Fitting a nanobody to a loop and helix on a nucleotidyltransferase family protein

How does a binder grip a surface where exposed backbone, greasy side chains and charges of both signs lie side by side? That is the problem at this site on a nucleotidyltransferase family protein from unclassified Elusimicrobiota. Covering the greasy parts tends to bury their polar neighbours, which then need partners to replace the water they lose.

The target sequence: MTVPPHLGFLAALAKANVDYLLIGMMGLNHYAERPGDVFHTEDVDVLIAPRADGLRRACAALTRAGYELESNGEALGTVDAFLARRIVERRAVITGRHEHGLGVDIVLEARPYTFAQWRRFARRFRVDDIQVVCASQEMILRAKADAGRPKDKAFLKIYEASRPKAAKKRKGAP

The starting nanobody (VHH): QVQLVETGGGLVQPGGSLRLSCTASGFDFSVYLGTWYRQAPGKQRELVAVISSSGDITNYTDSVRGRFTISRDNTKNMVYLQMNSLKPEDTAVYYCNVAIYNSWGQGTQVTVSS

Predicted starting complex, target first:
Amino acid sequence: MTVPPHLGFLAALAKANVDYLLIGMMGLNHYAERPGDVFHTEDVDVLIAPRADGLRRACAALTRAGYELESNGEALGTVDAFLARRIVERRAVITGRHEHGLGVDIVLEARPYTFAQWRRFARRFRVDDIQVVCASQEMILRAKADAGRPKDKAFLKIYEASRPKAAKKRKGAP
Amino acid sequence: QVQLVETGGGLVQPGGSLRLSCTASGFDFSVYLGTWYRQAPGKQRELVAVISSSGDITNYTDSVRGRFTISRDNTKNMVYLQMNSLKPEDTAVYYCNVAIYNSWGQGTQVTVSS
Repeated sequence: MTVPPHLGFLAALAKANVDYLLIGMMGLNHYAERPGDVFHTEDVDVLIAPRADGLRRACAALTRAGYELESNGEALGTVDAFLARRIVERRAVITGRHEHGLGVDIVLEARPYTFAQWRRFARRFRVDDIQVVCASQEMILRAKADAGRPKDKAFLKIYEASRPKAAKKRKGAP
Repeated sequence: QVQLVETGGGLVQPGGSLRLSCTASGFDFSVYLGTWYRQAPGKQRELVAVISSSGDITNYTDSVRGRFTISRDNTKNMVYLQMNSLKPEDTAVYYCNVAIYNSWGQGTQVTVSS
């Protein structure tokens, strides 16, 4: 039985001591009361600390997990130390494409919070034998509200009503 | 093999009704959130309606609230979208989806035209 490529990648990040958080829809889905009450997503958004050494290790892990790397729609080769520093300086997004799995976006920032702020309230979940680290539910929701695009507003209305009422009462802290 | 198949689309006049069906095979749909999306020509695919795995929680985008009803029959492995008081702006290809389905089916065309 084959581990989905993105889970293999996350396990490799942890093994390589890369601090990461799942954000976005995939991160939010781990908070579902029932495992199947999750929303479809086409991409896995992974926030890492904005440091060149960690980015290099993350890109290497992504390549070893079978992903082809790109940025701004252009293919990337090996991410060496010089390129990694430029990527971090520009806060560029690195996209991994996989023929059999969900795409992965490595991001170095996710407004409105810093990495340290995101990390503070991170939560761990277990998916089979793999531990997955997610940003807090409240911060993911606040980030979607801050983005404020029409699709984010529409999603948030649907998402809030789709949660059990008891879960809404526990929403007071990050 | 996991498959989701949408049926029930067609051509209707404004004010008409259609009932869409989403048939799942190769997995147990009853443990998953059911969703309907639609995509009009030249527009992004948008979420239309959601139903929890048990069926006890539903919600809708504002443009269809009060006119569309999502439901499910877990004994038949199916999710439905009853569309009433259809308007020309409801014209789109409608898709169902579930988190474990990593692609989109062909969808079912709904055309509302006088």

Numbering runs sequentially along each chain, without an antibody scheme. The nanobody's binding loops, CDR1 to CDR3, and its framework meet a target loop running from Arg34 to Glu42 and a helix bearing Lys157, Ile158, Ala161 and Ser162. Each step mutates the template, meaning the best design so far, and is judged against it. All structures and outcomes here are computed, and none has been checked by experiment.

Step 1. What happens on changing tyrosine 32 to phenylalanine in CDR1?

Prediction: The mutation is expected to destabilize the complex. Tyr32 rests against the target's Gly36. Phenylalanine lacks only the hydroxyl, yet the variant cannot be placed reliably, and that contact does not explain why.

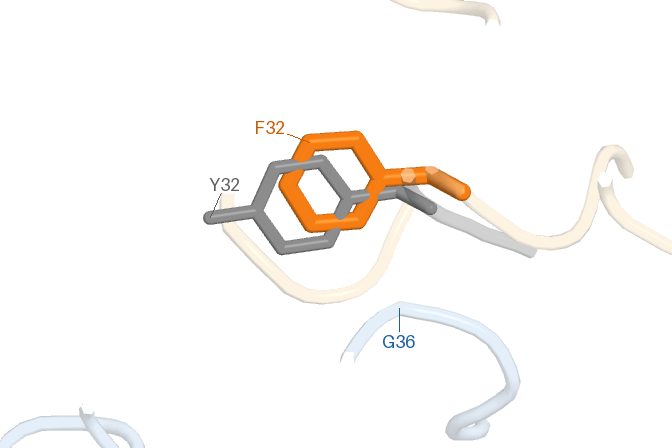
Tyrosine 32 to phenylalanine beside Gly36, with the old side chain gray, the new one orange and target residues blue. Only one of the repeated predictions is pictured each time, with dashes for its possible hydrogen bonds; the description keeps to bonds found in a majority of the models.

Step 2. What about its neighbour, leucine 33 to serine?

Prediction: This is also predicted to destabilize the complex. Leu33 makes a backbone-to-backbone hydrogen bond with the target's Gly36 and lies against Asp37, Val38 and Phe39. Serine's contacts are uncertain, but losing hydrophobic bulk with nothing else changed may be the cost.

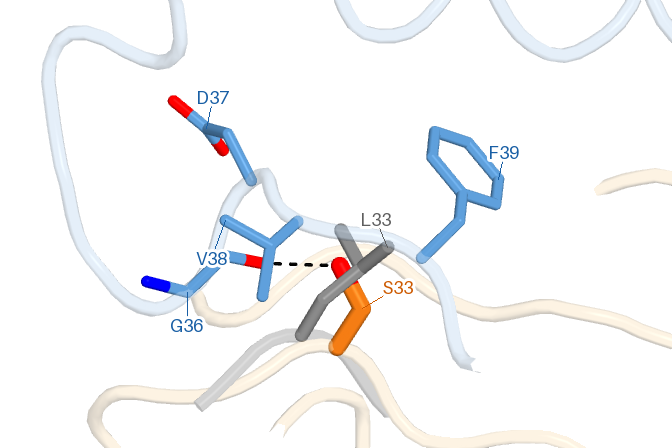
Leucine 33 to serine, with target Gly36 through Phe39.

Step 3. How do tyrosine 32 to phenylalanine, leucine 33 to proline and, in CDR3, alanine 99 to glycine fare together?

Prediction: They destabilize the modelled complex. The original residues cover the target's Gly36 through Phe39, and no dependable arrangement replaces them. Proline has no backbone NH to donate and glycine adds flexibility, but their effects cannot be separated.

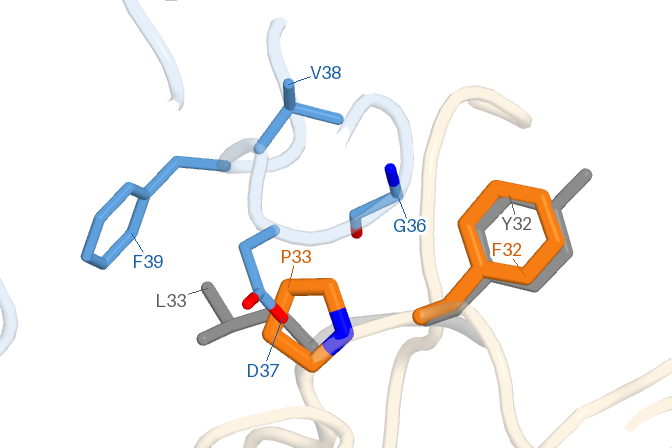
Leucine 33 to proline and tyrosine 32 to phenylalanine, overlaid on the template's pose by target Gly36 through Phe39.

Step 4. What does asparagine 59 to aspartate do in CDR2?

Prediction: A less stable complex is expected. Asn59 hydrogen bonds to the backbone of the target's Lys157 and touches Ile158. The variant's position is unresolved, though a negative charge may sit poorly against this part of the helix.

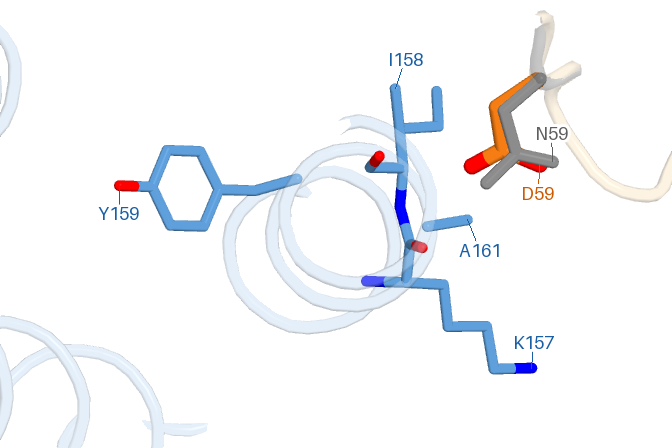
Asparagine 59 to aspartate, overlaid on the template's pose by target Lys157, Ile158, Tyr159 and Ala161.

Step 5. And alanine 99 to arginine in CDR3?

Prediction: Arginine is predicted to destabilize the complex. Ala99 sits against the target's Val38, while the variant finds no convincing fit. A long, charged side chain probably suits that nonpolar contact less well than a methyl group.

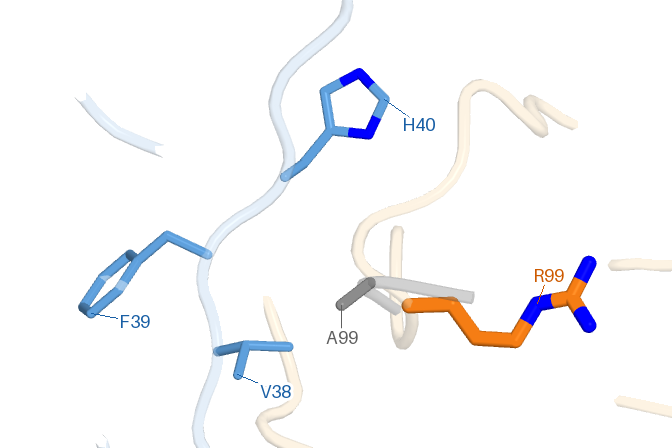
Alanine 99 to arginine, with target Val38, Phe39 and His40.

Step 6. What comes of combining tyrosine 32 to phenylalanine, leucine 33 to phenylalanine and alanine 99 to asparagine?

Prediction: The computed effect is destabilizing. The template's contacts with target Gly36 through Phe39 give way to an uncertain pose. Larger residues at 33 and 99 might crowd the loop, although Phe32 is already unfavorable alone.

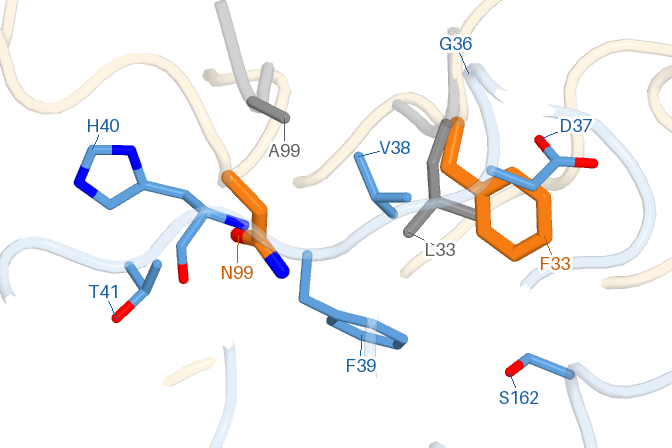
Leucine 33 to phenylalanine and alanine 99 to asparagine, overlaid on the template's pose by target Gly36 through Thr41 and Ser162.

Step 7. How does the complex respond to leucine 33 to lysine?

Prediction: It is expected to lose stability. Lysine's contacts cannot be trusted, but it would bring a charge to where leucine meets the target's Val38 and Phe39, and burying that charge is probably costly.

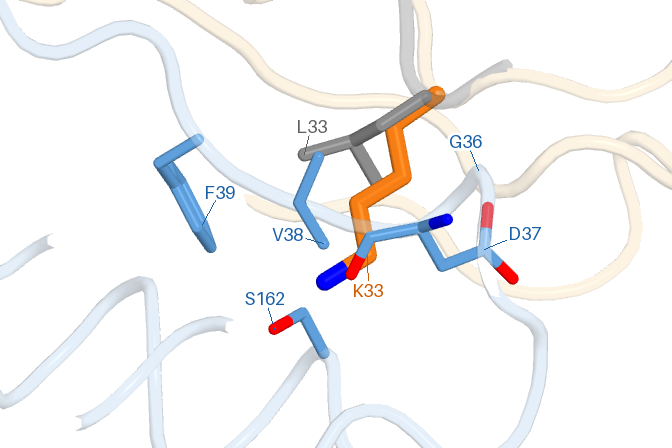
Leucine 33 to lysine, overlaid on the template's pose by target Gly36 through Phe39 and Ser162.

Step 8. What if leucine 33 to glycine joins serine 52 to proline and serine 54 to threonine in CDR2?

Prediction: The trio destabilizes the predicted complex. Ser52 and Ser54 only graze the target's Asp37 and Arg34, respectively, whereas Leu33 lies along the loop. With no clear pose for the variant, lost packing and altered backbone shape are both plausible causes.

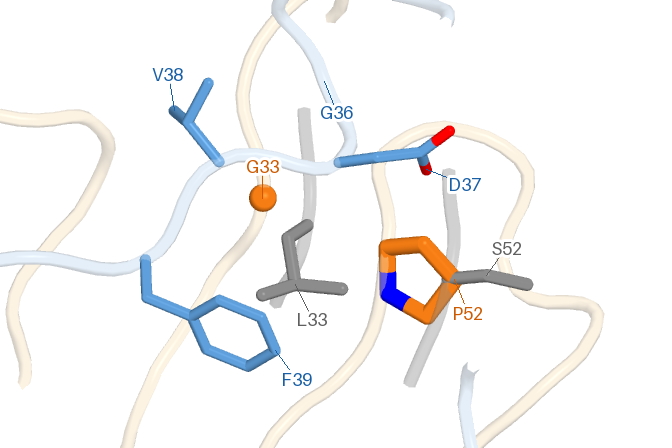
Leucine 33 to glycine and serine 52 to proline, with target Gly36 through Phe39.

Step 9. Where do valine 31 to tyrosine in CDR1, serine 54 to proline and asparagine 59 to serine lead?

Prediction: Together they are expected to destabilize the complex. Val31 and Ser54 skim the target loop, while Asn59 bonds to the helix. Serine may be too short to reach the helix, but the new geometry is doubtful and no mutation is isolated.

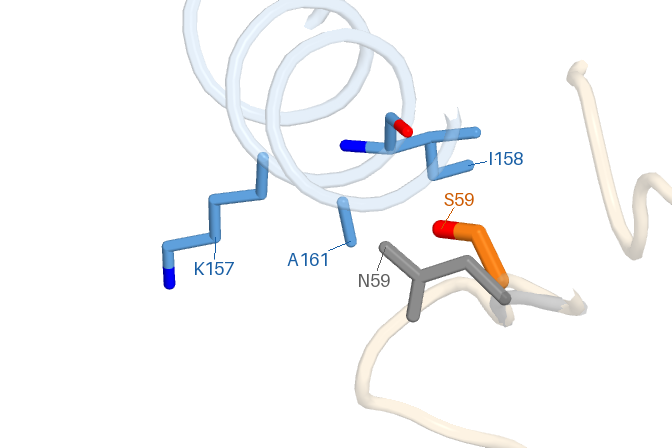
Asparagine 59 to serine, overlaid on the template's pose by target Lys157, Ile158 and Ala161.

Step 10. What does serine 54 to lysine do?

Prediction: It is predicted to stabilize the complex, and Lys54 enters the template. Serine hardly reaches the target's Arg34, whereas lysine lies against it, despite their like charges. The added packing may outweigh the repulsion, perhaps helped by the binder's Asp56, which forms a salt bridge with Arg34 in this model.

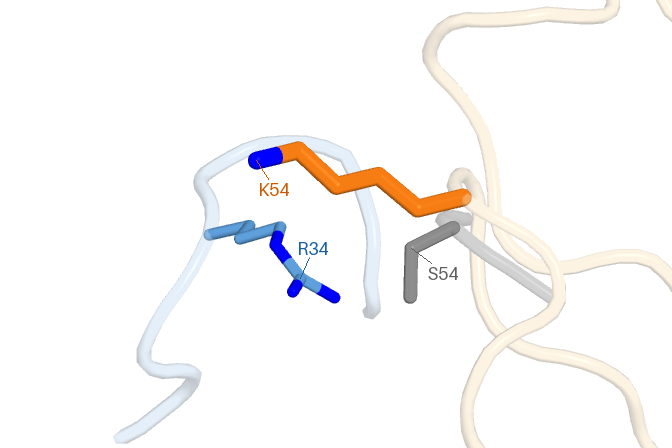
Serine 54 to lysine, with target Arg34.

Step 11. How do serine 52 to glutamate, serine 53 to valine and aspartate 56 to arginine fare in CDR2?

Prediction: They strongly destabilize the modelled complex. In the template, Ser52 brushes the target's Arg34 and Asp37, Ser53 hydrogen bonds to Asp37, and Asp56 pairs with Arg34. The variant has no reliable placement. Losing the hydroxyl at 53 and reversing the charge at 56 could both contribute.

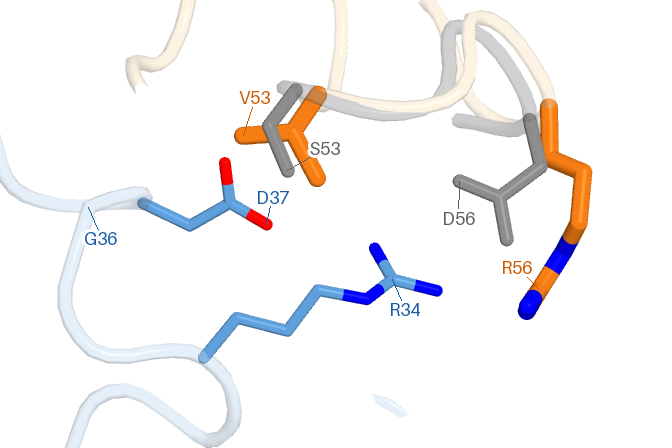
Serine 53 to valine and aspartate 56 to arginine, overlaid on the template's pose by target Arg34, Gly36 and Asp37.

Step 12. What about asparagine 59 to threonine?

Prediction: A large destabilization is expected. In this template, Asn59 hydrogen bonds to the backbone of the target's Lys157 and Ile158 and rests on Ile158 and Ala161. Threonine's contacts are unresolved, but it may give up those bonds without gaining anything in return.

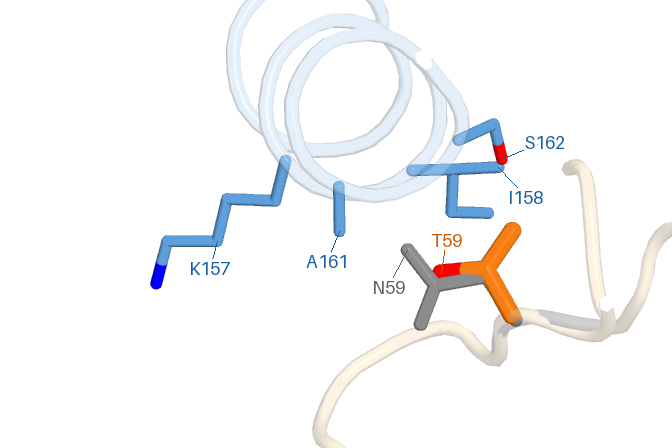
Asparagine 59 to threonine, overlaid on the template's pose by target Lys157, Ile158, Ala161 and Ser162.

Step 13. What follows from leucine 33 to phenylalanine, serine 53 to aspartate and, in CDR3, tyrosine 101 to asparagine?

Prediction: This set is computed to destabilize the complex. The original residues hydrogen bond to the target's Gly36, Asp37 and His40, respectively, and the variant settles into no credible pose. Repulsion between the new Asp53 and target Asp37 is one possible cause among several.

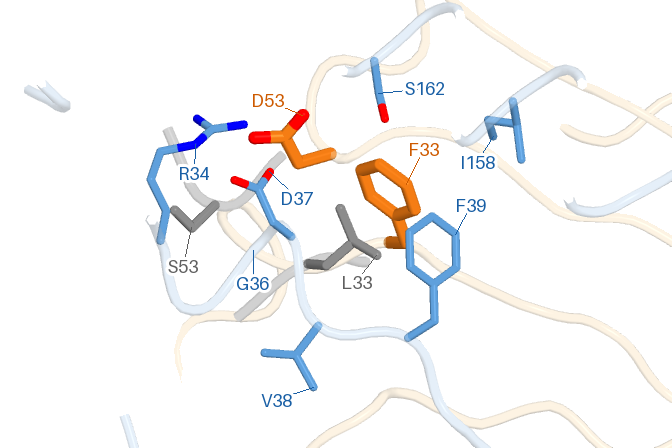
Leucine 33 to phenylalanine and serine 53 to aspartate, with target Arg34, Gly36 through Phe39, Ile158 and Ser162.

Step 14. And valine 31 to glutamine in CDR1?

Prediction: Glutamine destabilizes the predicted complex. Both residues make only glancing contact with the target's Gly36, so the contacts offer no explanation.

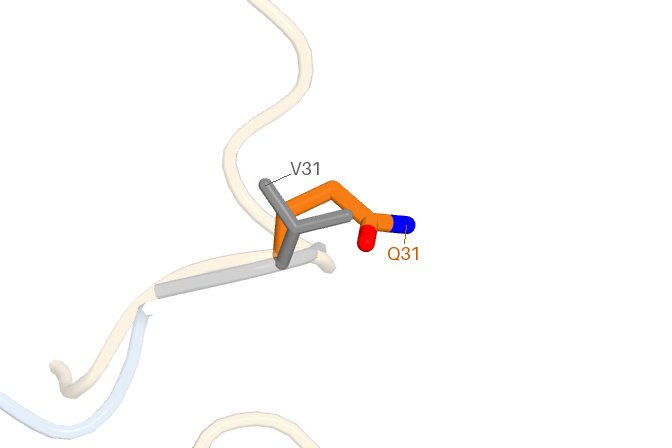
Valine 31 to glutamine, with no target residue near enough to draw.

Step 15. What happens with leucine 33 to serine plus, in CDR2, valine 50 to tyrosine and asparagine 59 to valine?

Prediction: The combination is expected to stabilize the complex greatly, and it becomes the template. Ser33 loses leucine's packing on the target's Val38 and Phe39, keeps the Gly36 backbone bond and Asp37 contact, and adds hydrogen bonds to the backbone of Gly36 and Val38. Tyr50 still meets target Phe39 but touches Ser162 in place of Ile158. Val59 gives up asparagine's hydrogen bonds and lies against target Ile158, Ala161 and now Ser162.

The nanobody also shifts: its Ile57 reaches target Pro164, its Asn97 hydrogen bonds to His40, and its Asn102 meets Leu102. Since Ser33 alone is unfavorable in step 2, the tyrosine ring may be supplying bulk that leucine once provided. No single mutation can take the credit, however.

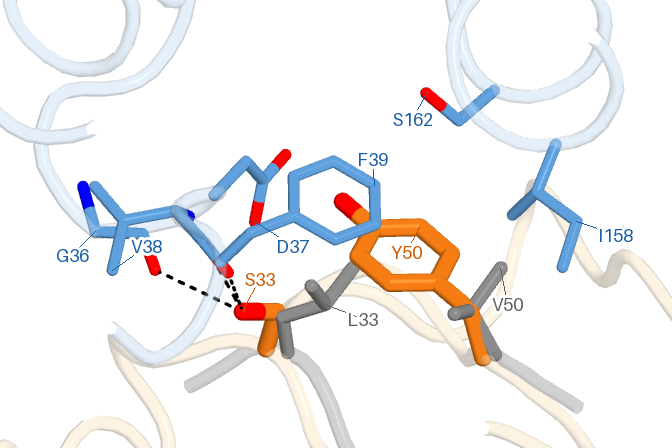
Leucine 33 to serine and valine 50 to tyrosine, with target Gly36 through Phe39, Ile158 and Ser162.

The best design overall carries Ser33, Tyr50, Lys54 and Val59. It is predicted to form a far more stable complex than the starting nanobody, although confidence in its interface is only moderate.

Its sequence: QVQLVETGGGLVQPGGSLRLSCTASGFDFSVYSGTWYRQAPGKQRELVAYISSKGDITVYTDSVRGRFTISRDNTKNMVYLQMNSLKPEDTAVYYCNVAIYNSWGQGTQVTVSS

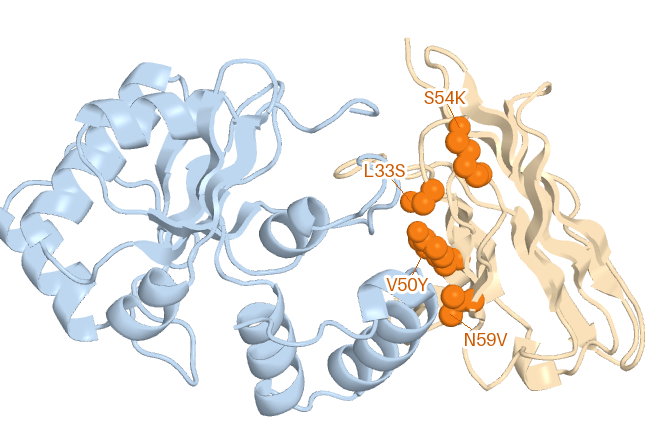
The whole final complex, with the target pale blue, the binder pale orange and the mutated side chains as orange spheres.

So what does this target want? Along its loop, the predictions favor hydrogen bond partners: small hydroxyl side chains at binder positions 33 and 53 for the target backbone and Asp37, Asn97 and the CDR3 backbone for His40, and Trp104 for Glu42. Target Arg34 is met by a long lysine at 54 alongside an aspartate at 56. Across target Phe39 and the helix, the favored design offers leucine at 47, an aromatic ring at 50 and branched hydrophobic residues at 57 and 59, while its Asp62 pairs with Lys157.

The predictions support Ser33, Tyr50 and Val59 as a set, and otherwise prefer leucine at 33 and asparagine at 59. They argue against a charge introduced as Lys33, Asp59 or Arg99, against Gln31, Phe32 or Thr59 alone, and against combinations that strip the target's Asp37 and Arg34 of their polar partners.